Designing a minibinder against a DUF370 domain protein

The binder covers an exposed strand and the neighbouring helices of a DUF370 domain-containing protein from Candidatus Aminicenantes bacterium. All structures and outcomes here are computed predictions, not measurements.

Target: MDTVNIGYNNSVMLERIVAVINAEGNAARKLRTAAYSKYKLVEATKGKKTRSMIVMDSGHLVLSILTCETLNERIKRADEIIQVVEPEKVTVNINGINHEI

Starting binder, 93 residues: MAFIGISEEGDKTILTAYIGGRIILQLTDGISPEDLLEFLKEIAKLLGKKDIASRAETLIETLAIVFDLSEEQEQELIDEFEEFLEEYFEDEQ

The two are predicted to dock like this:
Amino acid sequence: MDTVNIGYNNSVMLERIVAVINAEGNAARKLRTAAYSKYKLVEATKGKKTRSMIVMDSGHLVLSILTCETLNERIKRADEIIQVVEPEKVTVNINGINHEI
Amino acid sequence: MAFIGISEEGDKTILTAYIGGRIILQLTDGISPEDLLEFLKEIAKLLGKKDIASRAETLIETLAIVFDLSEEQEQELIDEFEEFLEEYFEDEQ
Repeated sequence: MDTVNIGYNNSVMLERIVAVINAEGNAARKLRTAAYSKYKLVEATKGKKTRSMIVMDSGHLVLSILTCETLNERIKRADEIIQVVEPEKVTVNINGINHEI
Repeated sequence: MAFIGISEEGDKTILTAYIGGRIILQLTDGISPEDLLEFLKEIAKLLGKKDIASRAETLIETLAIVFDLSEEQEQELIDEFEEFLEEYFEDEQ
């Protein structure tokens, strides 16, 4: 299970992220209004300034104190870790099944 | 993983597609509903049918809100994108 820290002790699942949005501007305001009206707004800011927002595949909008740049970098690092090459193996079969990479 | 980035620079909305943490596509000028469809198609081609299917509804809803699509425009985008997926991936099960 891979998670991305979004500030404080809050994390979201990497694979469930749909969008990362700058918190300033008209787009952000429209998204917050829509999420609030559907009871899908999640404040993970402890009352501090929201700098970014994360749309999850559930439709929830999660507010974060981290900048988009910081979130994007954390997501990139998490993706790189997942894609770390599996250990090279010369596999021999047991139980009659062979594998090669 | 794929996700989109949305930000504003002056009067312009910047729409970015990230795959594997890298920018794959970015739109910065007068983004029309047709541009959104093409944006979605390119993401789908790179992710594959299963990965895009789990995200498509939320992604389209997000874009419709950001770009002020009417309910009719949103539904048309959904219908056209689903048609694309069926045609593009017709041999995948």

The binder's first strand pairs with target Val18 to Asn22, while its second helix lies against target Val18, Ala27, Lys30 and Leu31. Each mutant is compared with the working design, the best so far. Residues belong to the binder unless marked as the target's.

1. In the first strand, Phe3 contacts target Ile17, Val18, Val20, Asn72 and Ile75, and Ile4 pairs with the target strand. Is Phe3→Tyr/Ile4→Leu beneficial for binding? Prediction: yes, beneficial. Tyr3 keeps most of the hydrophobic contacts and hydrogen-bonds to target Asn72, while Leu4 preserves the pairing. Either swap could be responsible, and both enter the working design.

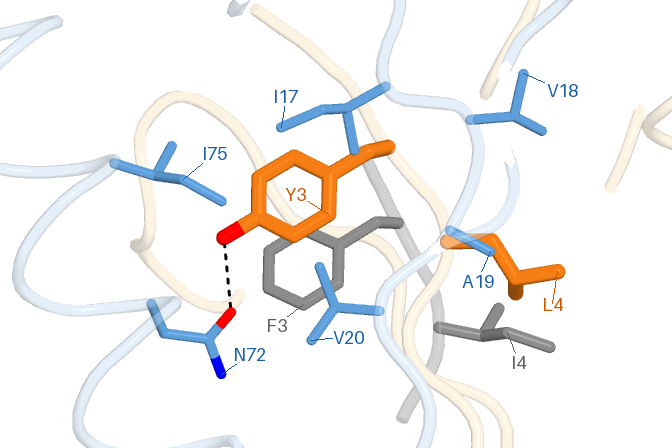
Phe3→Tyr/Ile4→Leu beside target Ile17 to Val20, Asn72 and Ile75, with old side chains gray, new ones orange and target residues blue. In every panel, a dashed line is a polar contact in that particular model; the discussion ignores those that don't recur across predictions.

2. Glu61, in the second helix, forms a salt bridge with target Lys38; Tyr88 has no lasting target contact. Does the binder bind better with Glu61→Lys/Tyr88→His? Prediction: no, worse. Neither new residue holds the target. The lost charge pair may matter, but so may replacing Tyr88.

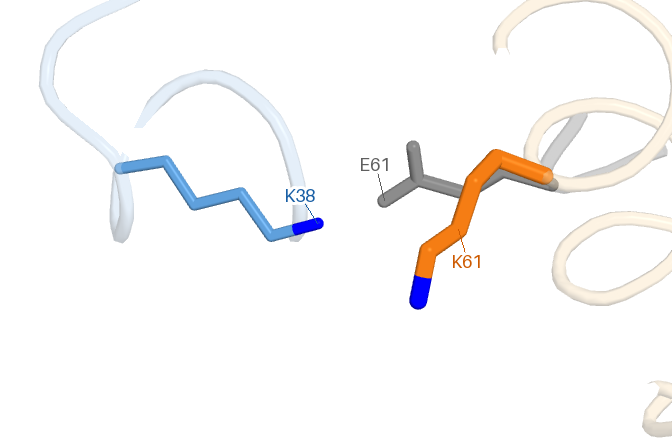
Glu61→Lys with target Lys38.

3. Tyr18, in the second strand, hydrogen-bonds to target Asn72, and loop residue Asp68 pairs with target Lys30. Does Tyr18→Ile/Asp68→Phe send binding up, down or leave it flat? Prediction: sharply down. Ile18 only grazes target Asn72, and Phe68 rests against target Lys30 without balancing its charge. Val66 also loses its backbone bond to that lysine, so weakened polar anchoring is a plausible cause.

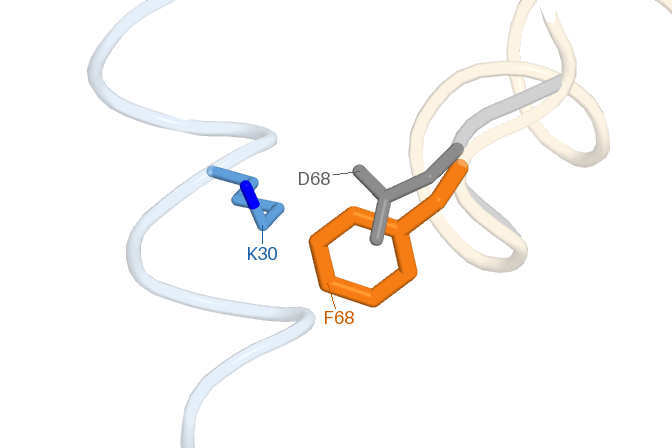
Asp68→Phe with target Lys30.

4. Tyr3 hydrogen-bonds to target Asn72, and Leu4 leans on target Ala19. What is the expected effect of Tyr3→Phe/Leu4→Ala? Prediction: essentially none, so the working design stays. The hydrogen bond goes, but ring packing and strand pairing survive. This suggests that the hydroxyl is dispensable, at least alongside Ala4.

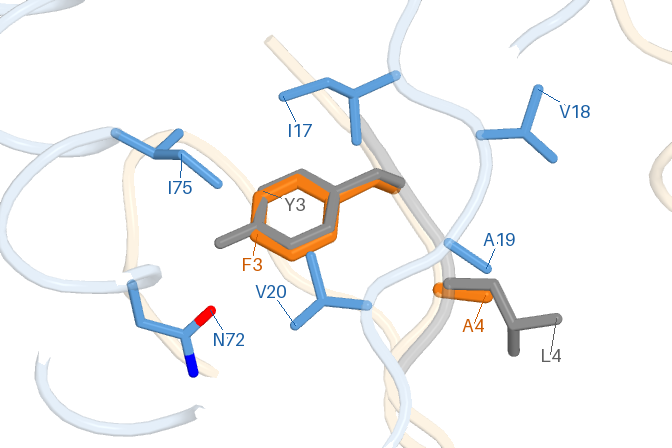
Tyr3→Phe/Leu4→Ala beside target Ile17 to Val20, Asn72 and Ile75.

5. Ala2 brushes target Ile17, while Glu92, in the tail, has no stable contact. Is Ala2→Ile/Glu92→Gly beneficial? Prediction: no, detrimental. Ile2 still only brushes the target and Gly92 stays clear, so the contacts do not explain the decline.

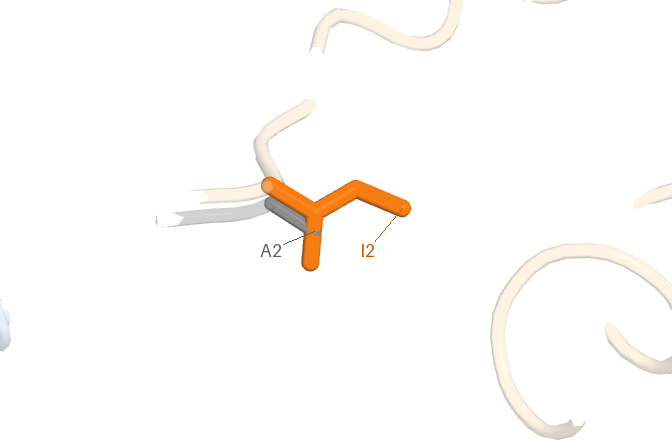
Ala2→Ile, with no target residue near enough to draw.

6. Leu4 sits against target Ala19, and helical Ile65 against target Lys30 and Leu31. Does the binder bind better with Leu4→Phe/Ile65→Val? Prediction: no, worse. Val65 keeps its contacts and adds target Ala34. Phe4 keeps the backbone pairing but loses target Ala19, hinting that a ring fits poorly here.

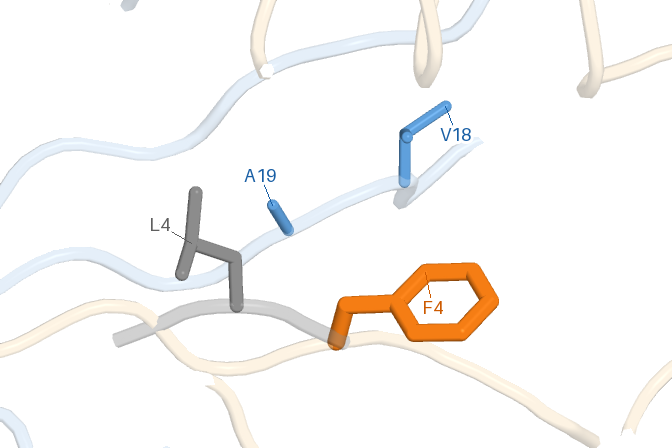
Leu4→Phe with target Val18 and Ala19.

7. Loop residue Gly20 skims target Ile75, Lys76 and Asp79; Gln93 has no lasting contact. Up, down or flat for Gly20→Lys/Gln93→Asn? Prediction: down. Lys20 forms no salt bridge with target Asp79, and Met1 slips off target Glu15. The loop may need glycine's flexibility.

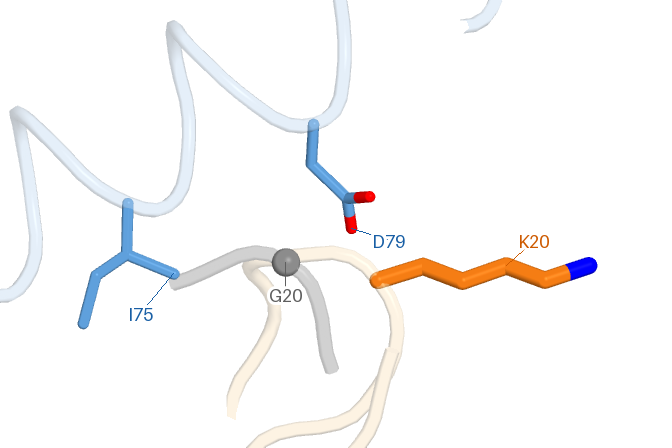
Gly20→Lys with target Ile75 and Asp79.

8. Next in that loop, Gly21 lightly touches target Asn72, Ile75 and Lys76, while Glu92 holds nothing. What is expected of Gly21→Gln/Glu92→Asn? Prediction: greatly diminished binding. Gln21 finds no steady partner, and Tyr18 stops packing against target Asn72. Glycine can adopt backbone angles that strain other residues, so the turn may be distorted.

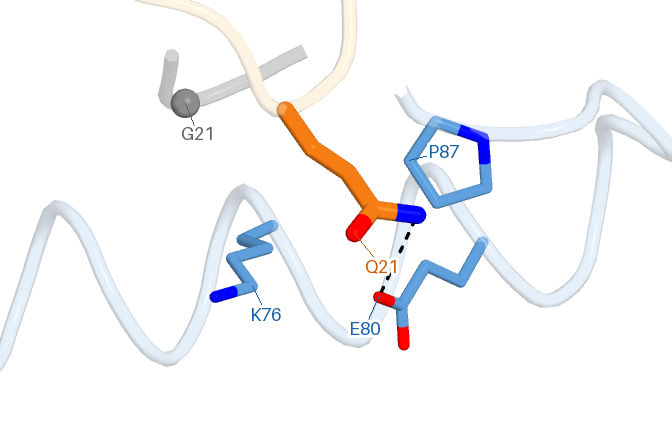
Gly21→Gln with target Lys76, Glu80 and Pro87, the old binder overlaid on the new pose.

9. Glu8, in the first strand, hydrogen-bonds to the backbone of target Asn26 and Ala27. Asp68 pairs with target Lys30, while Tyr88 and Glu92 lack steady contacts. Is Glu8→Arg/Asp68→Tyr/Tyr88→His/Glu92→Arg beneficial? Prediction: no, strongly detrimental. The binder shifts, Arg8 loses those hydrogen bonds, and Tyr68 trades the salt bridge for contacts with target Ala27 and Lys30. Exposed backbone NH groups at the start of a helix generally favor an acid, which may explain part of the loss.

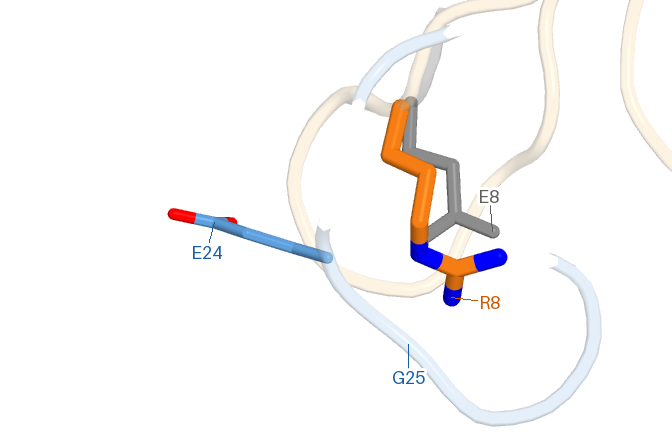
Glu8→Arg with target Glu24 and Gly25, the old binder overlaid on the new pose.

10. Tyr3 lies among target Ile17, Val20 and Ile75, and Gly5 grazes target Val20; Arg22 and Asp91 hold nothing. Does the binder bind better with Tyr3→His/Gly5→Arg/Arg22→Gln/Asp91→Ser? Prediction: no, much worse. Arg5 gains a salt bridge to target Glu69, but the binder shifts, His3 loses target Ile17, and Tyr18 lets go of target Asn72. Crowding at position 5 or a more polar ring at 3 could be responsible.

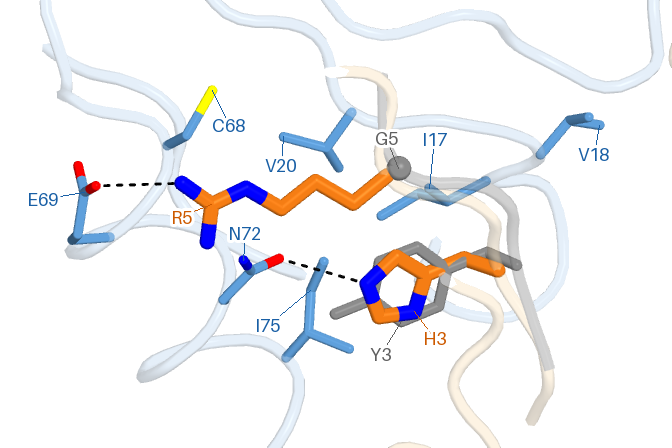
Tyr3→His/Gly5→Arg with target residues including Ile17, Val20, Glu69, Asn72 and Ile75.

11. Neither Ile19, in the second strand, nor Ile60, in the second helix, steadily contacts the target. Up, down or flat for Ile19→Val/Ile60→Val? Prediction: up. The valines make no steady contact either, so the cause may lie in the binder's internal packing. Both join the working design.

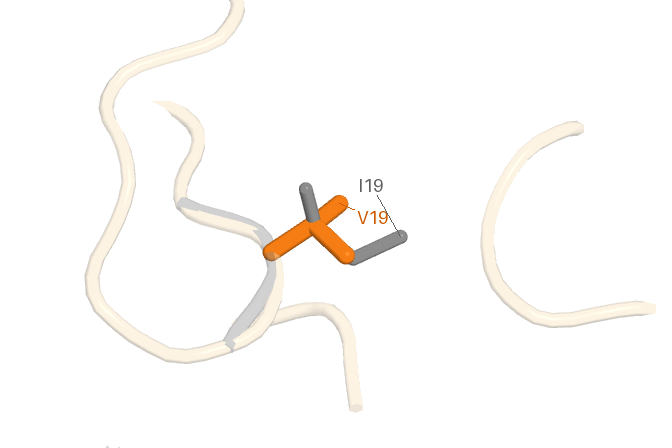
Ile19→Val, with no target residue within drawing range.

12. Glu8 bonds to the target backbone, Gly20 skims the helix around target Lys76, Glu61 pairs with target Lys38, and Ile65 contacts target Lys30, Leu31 and Ala34. What is expected of Glu8→Asp/Gly20→Leu/Glu61→Ala/Ile65→Met? Prediction: greatly diminished binding. The binder docks differently, with Leu20 on target Val18, Ala19 and Val55 and the other three disengaged. Losing several anchors together probably undoes the original arrangement.

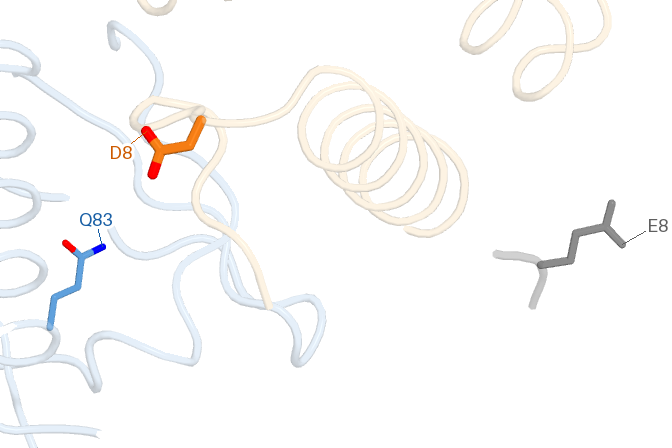
Glu8→Asp with target Gln83, the old binder overlaid on the new pose.

13. Tyr18 hydrogen-bonds to target Asn72. Helical Arg55 bonds to the backbone of target Glu15 and touches target Val18, while Asp29 and Asp91 lack steady contacts. Is Tyr18→Arg/Asp29→Glu/Arg55→Lys/Asp91→Gly beneficial? Prediction: yes, beneficial. Arg18 lies against target Asn72 without the hydrogen bond. Lys55 adds a backbone bond to target Ile17 and packing against target Arg16. Its amine may suit these backbone carbonyls, though no swap is isolated. All four are carried forward.

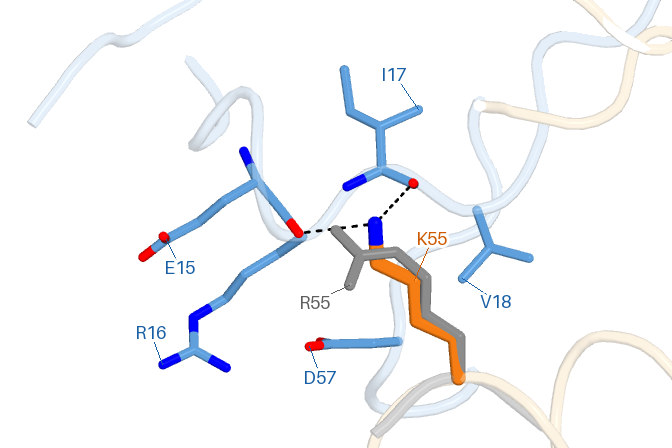
Arg55→Lys with target Glu15 to Val18 and Asp57, the old binder overlaid on the new pose.

14. Leu25, in the third strand, has no lasting contact, and Glu61 still pairs with target Lys38. Does the binder bind better with Leu25→Met/Glu61→Lys? Prediction: no, about the same, and neither is kept. Met25 gains no steady contact and the salt bridge disappears. That bridge therefore seems optional here, which cautions against blaming it alone for mutant 2.

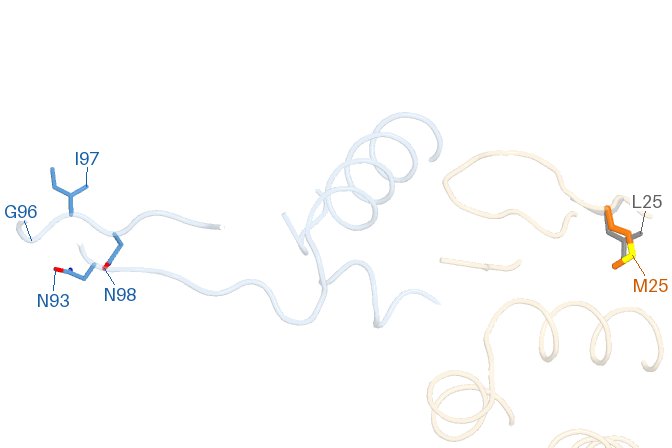
Leu25→Met with target Asn93, Gly96, Ile97 and Asn98.

15. Strand residues Ser7 and Ile24 just reach target Asn22 and Thr91, respectively. Up, down or flat for Ser7→Asp/Ile24→Val? Prediction: flat, so the working design stands. Asp7 hydrogen-bonds to target Asn22, while Val24 withdraws. The new bond may merely replace one to water.

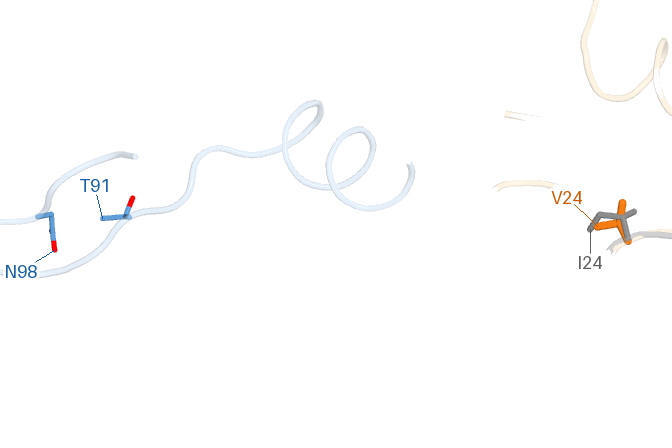
Ile24→Val with target Thr91 and Asn98.

16. Tyr3 covers target Ile17, Val20 and Ile75, and Gly20 brushes target Lys76 and Asp79. What is expected of Tyr3→Asp/Gly20→Ala? Prediction: greatly diminished binding. Ala20 touches the target much as glycine does, but Asp3 scarcely reaches the hydrophobic patch, and Ile6 loses its backbone bond to target Val20. A short, charged side chain probably suits this patch badly, though losing the glycine may contribute.

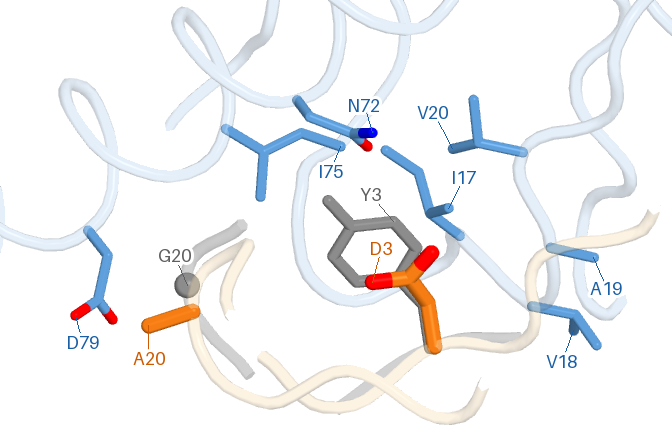
Tyr3→Asp/Gly20→Ala beside target Ile17 to Val20, Asn72, Ile75 and Asp79.

17. Ile23, in the third strand, has no steady contact, and helical Ser54 grazes target Asp57. Is Ile23→Gln/Ser54→His beneficial? Prediction: no, inconsequential, and neither is adopted. His54 hydrogen-bonds to target Asp57 while Tyr3 loses target Ile17, so gain and loss may cancel.

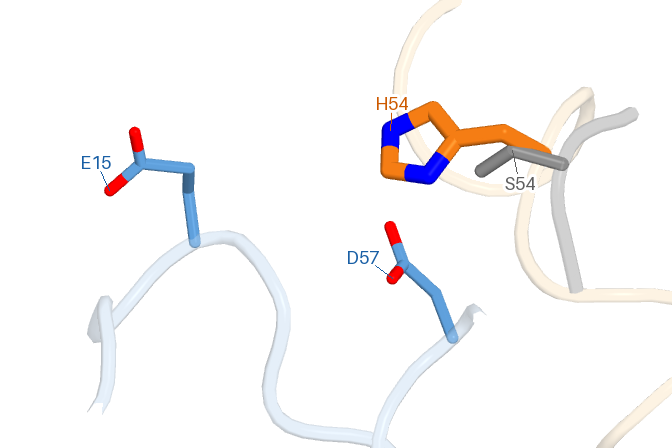
Ser54→His with target Glu15 and Asp57.

The best design is mutant 13, which also carries the swaps of mutants 1 and 11. It is predicted to bind far better than the start, with a confidently modelled interface.

Final binder: MAYLGISEEGDKTILTARVGGRIILQLTEGISPEDLLEFLKEIAKLLGKKDIASKAETLVETLAIVFDLSEEQEQELIDEFEEFLEEYFEGEQ

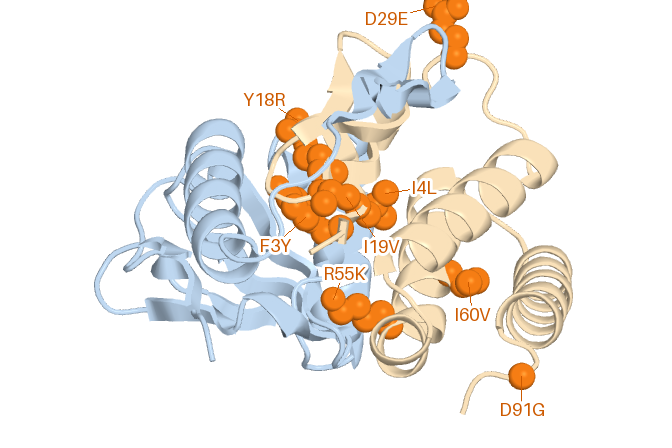
The final complex, with the target pale blue, the binder pale orange and side chains changed from the start as orange spheres.

What does this target want? The predictions favor pairing the backbone of binder residues 4 and 6 with target Val18, Val20 and Asn22. They favor Tyr or Phe at 3 over target Ile17, Val20 and Ile75, a nonaromatic hydrophobic side chain at 4, and Glu8 against the backbone of target Asn26 and Ala27. In the second helix, they favor Lys55 beside the target's backbone carbonyls, with Thr58, Leu59, Thr62, Ile65 and Val66 covering target Val18, Ala27 and Leu31. Asp68 then meets target Lys30.

They argue against polar replacements at 3, removing the acids at 8 and 68, and replacing glycines 5, 20 and 21, although each of these is tested only alongside other swaps. Extra hydrogen bonds from positions 7 and 54 bring no predicted gain.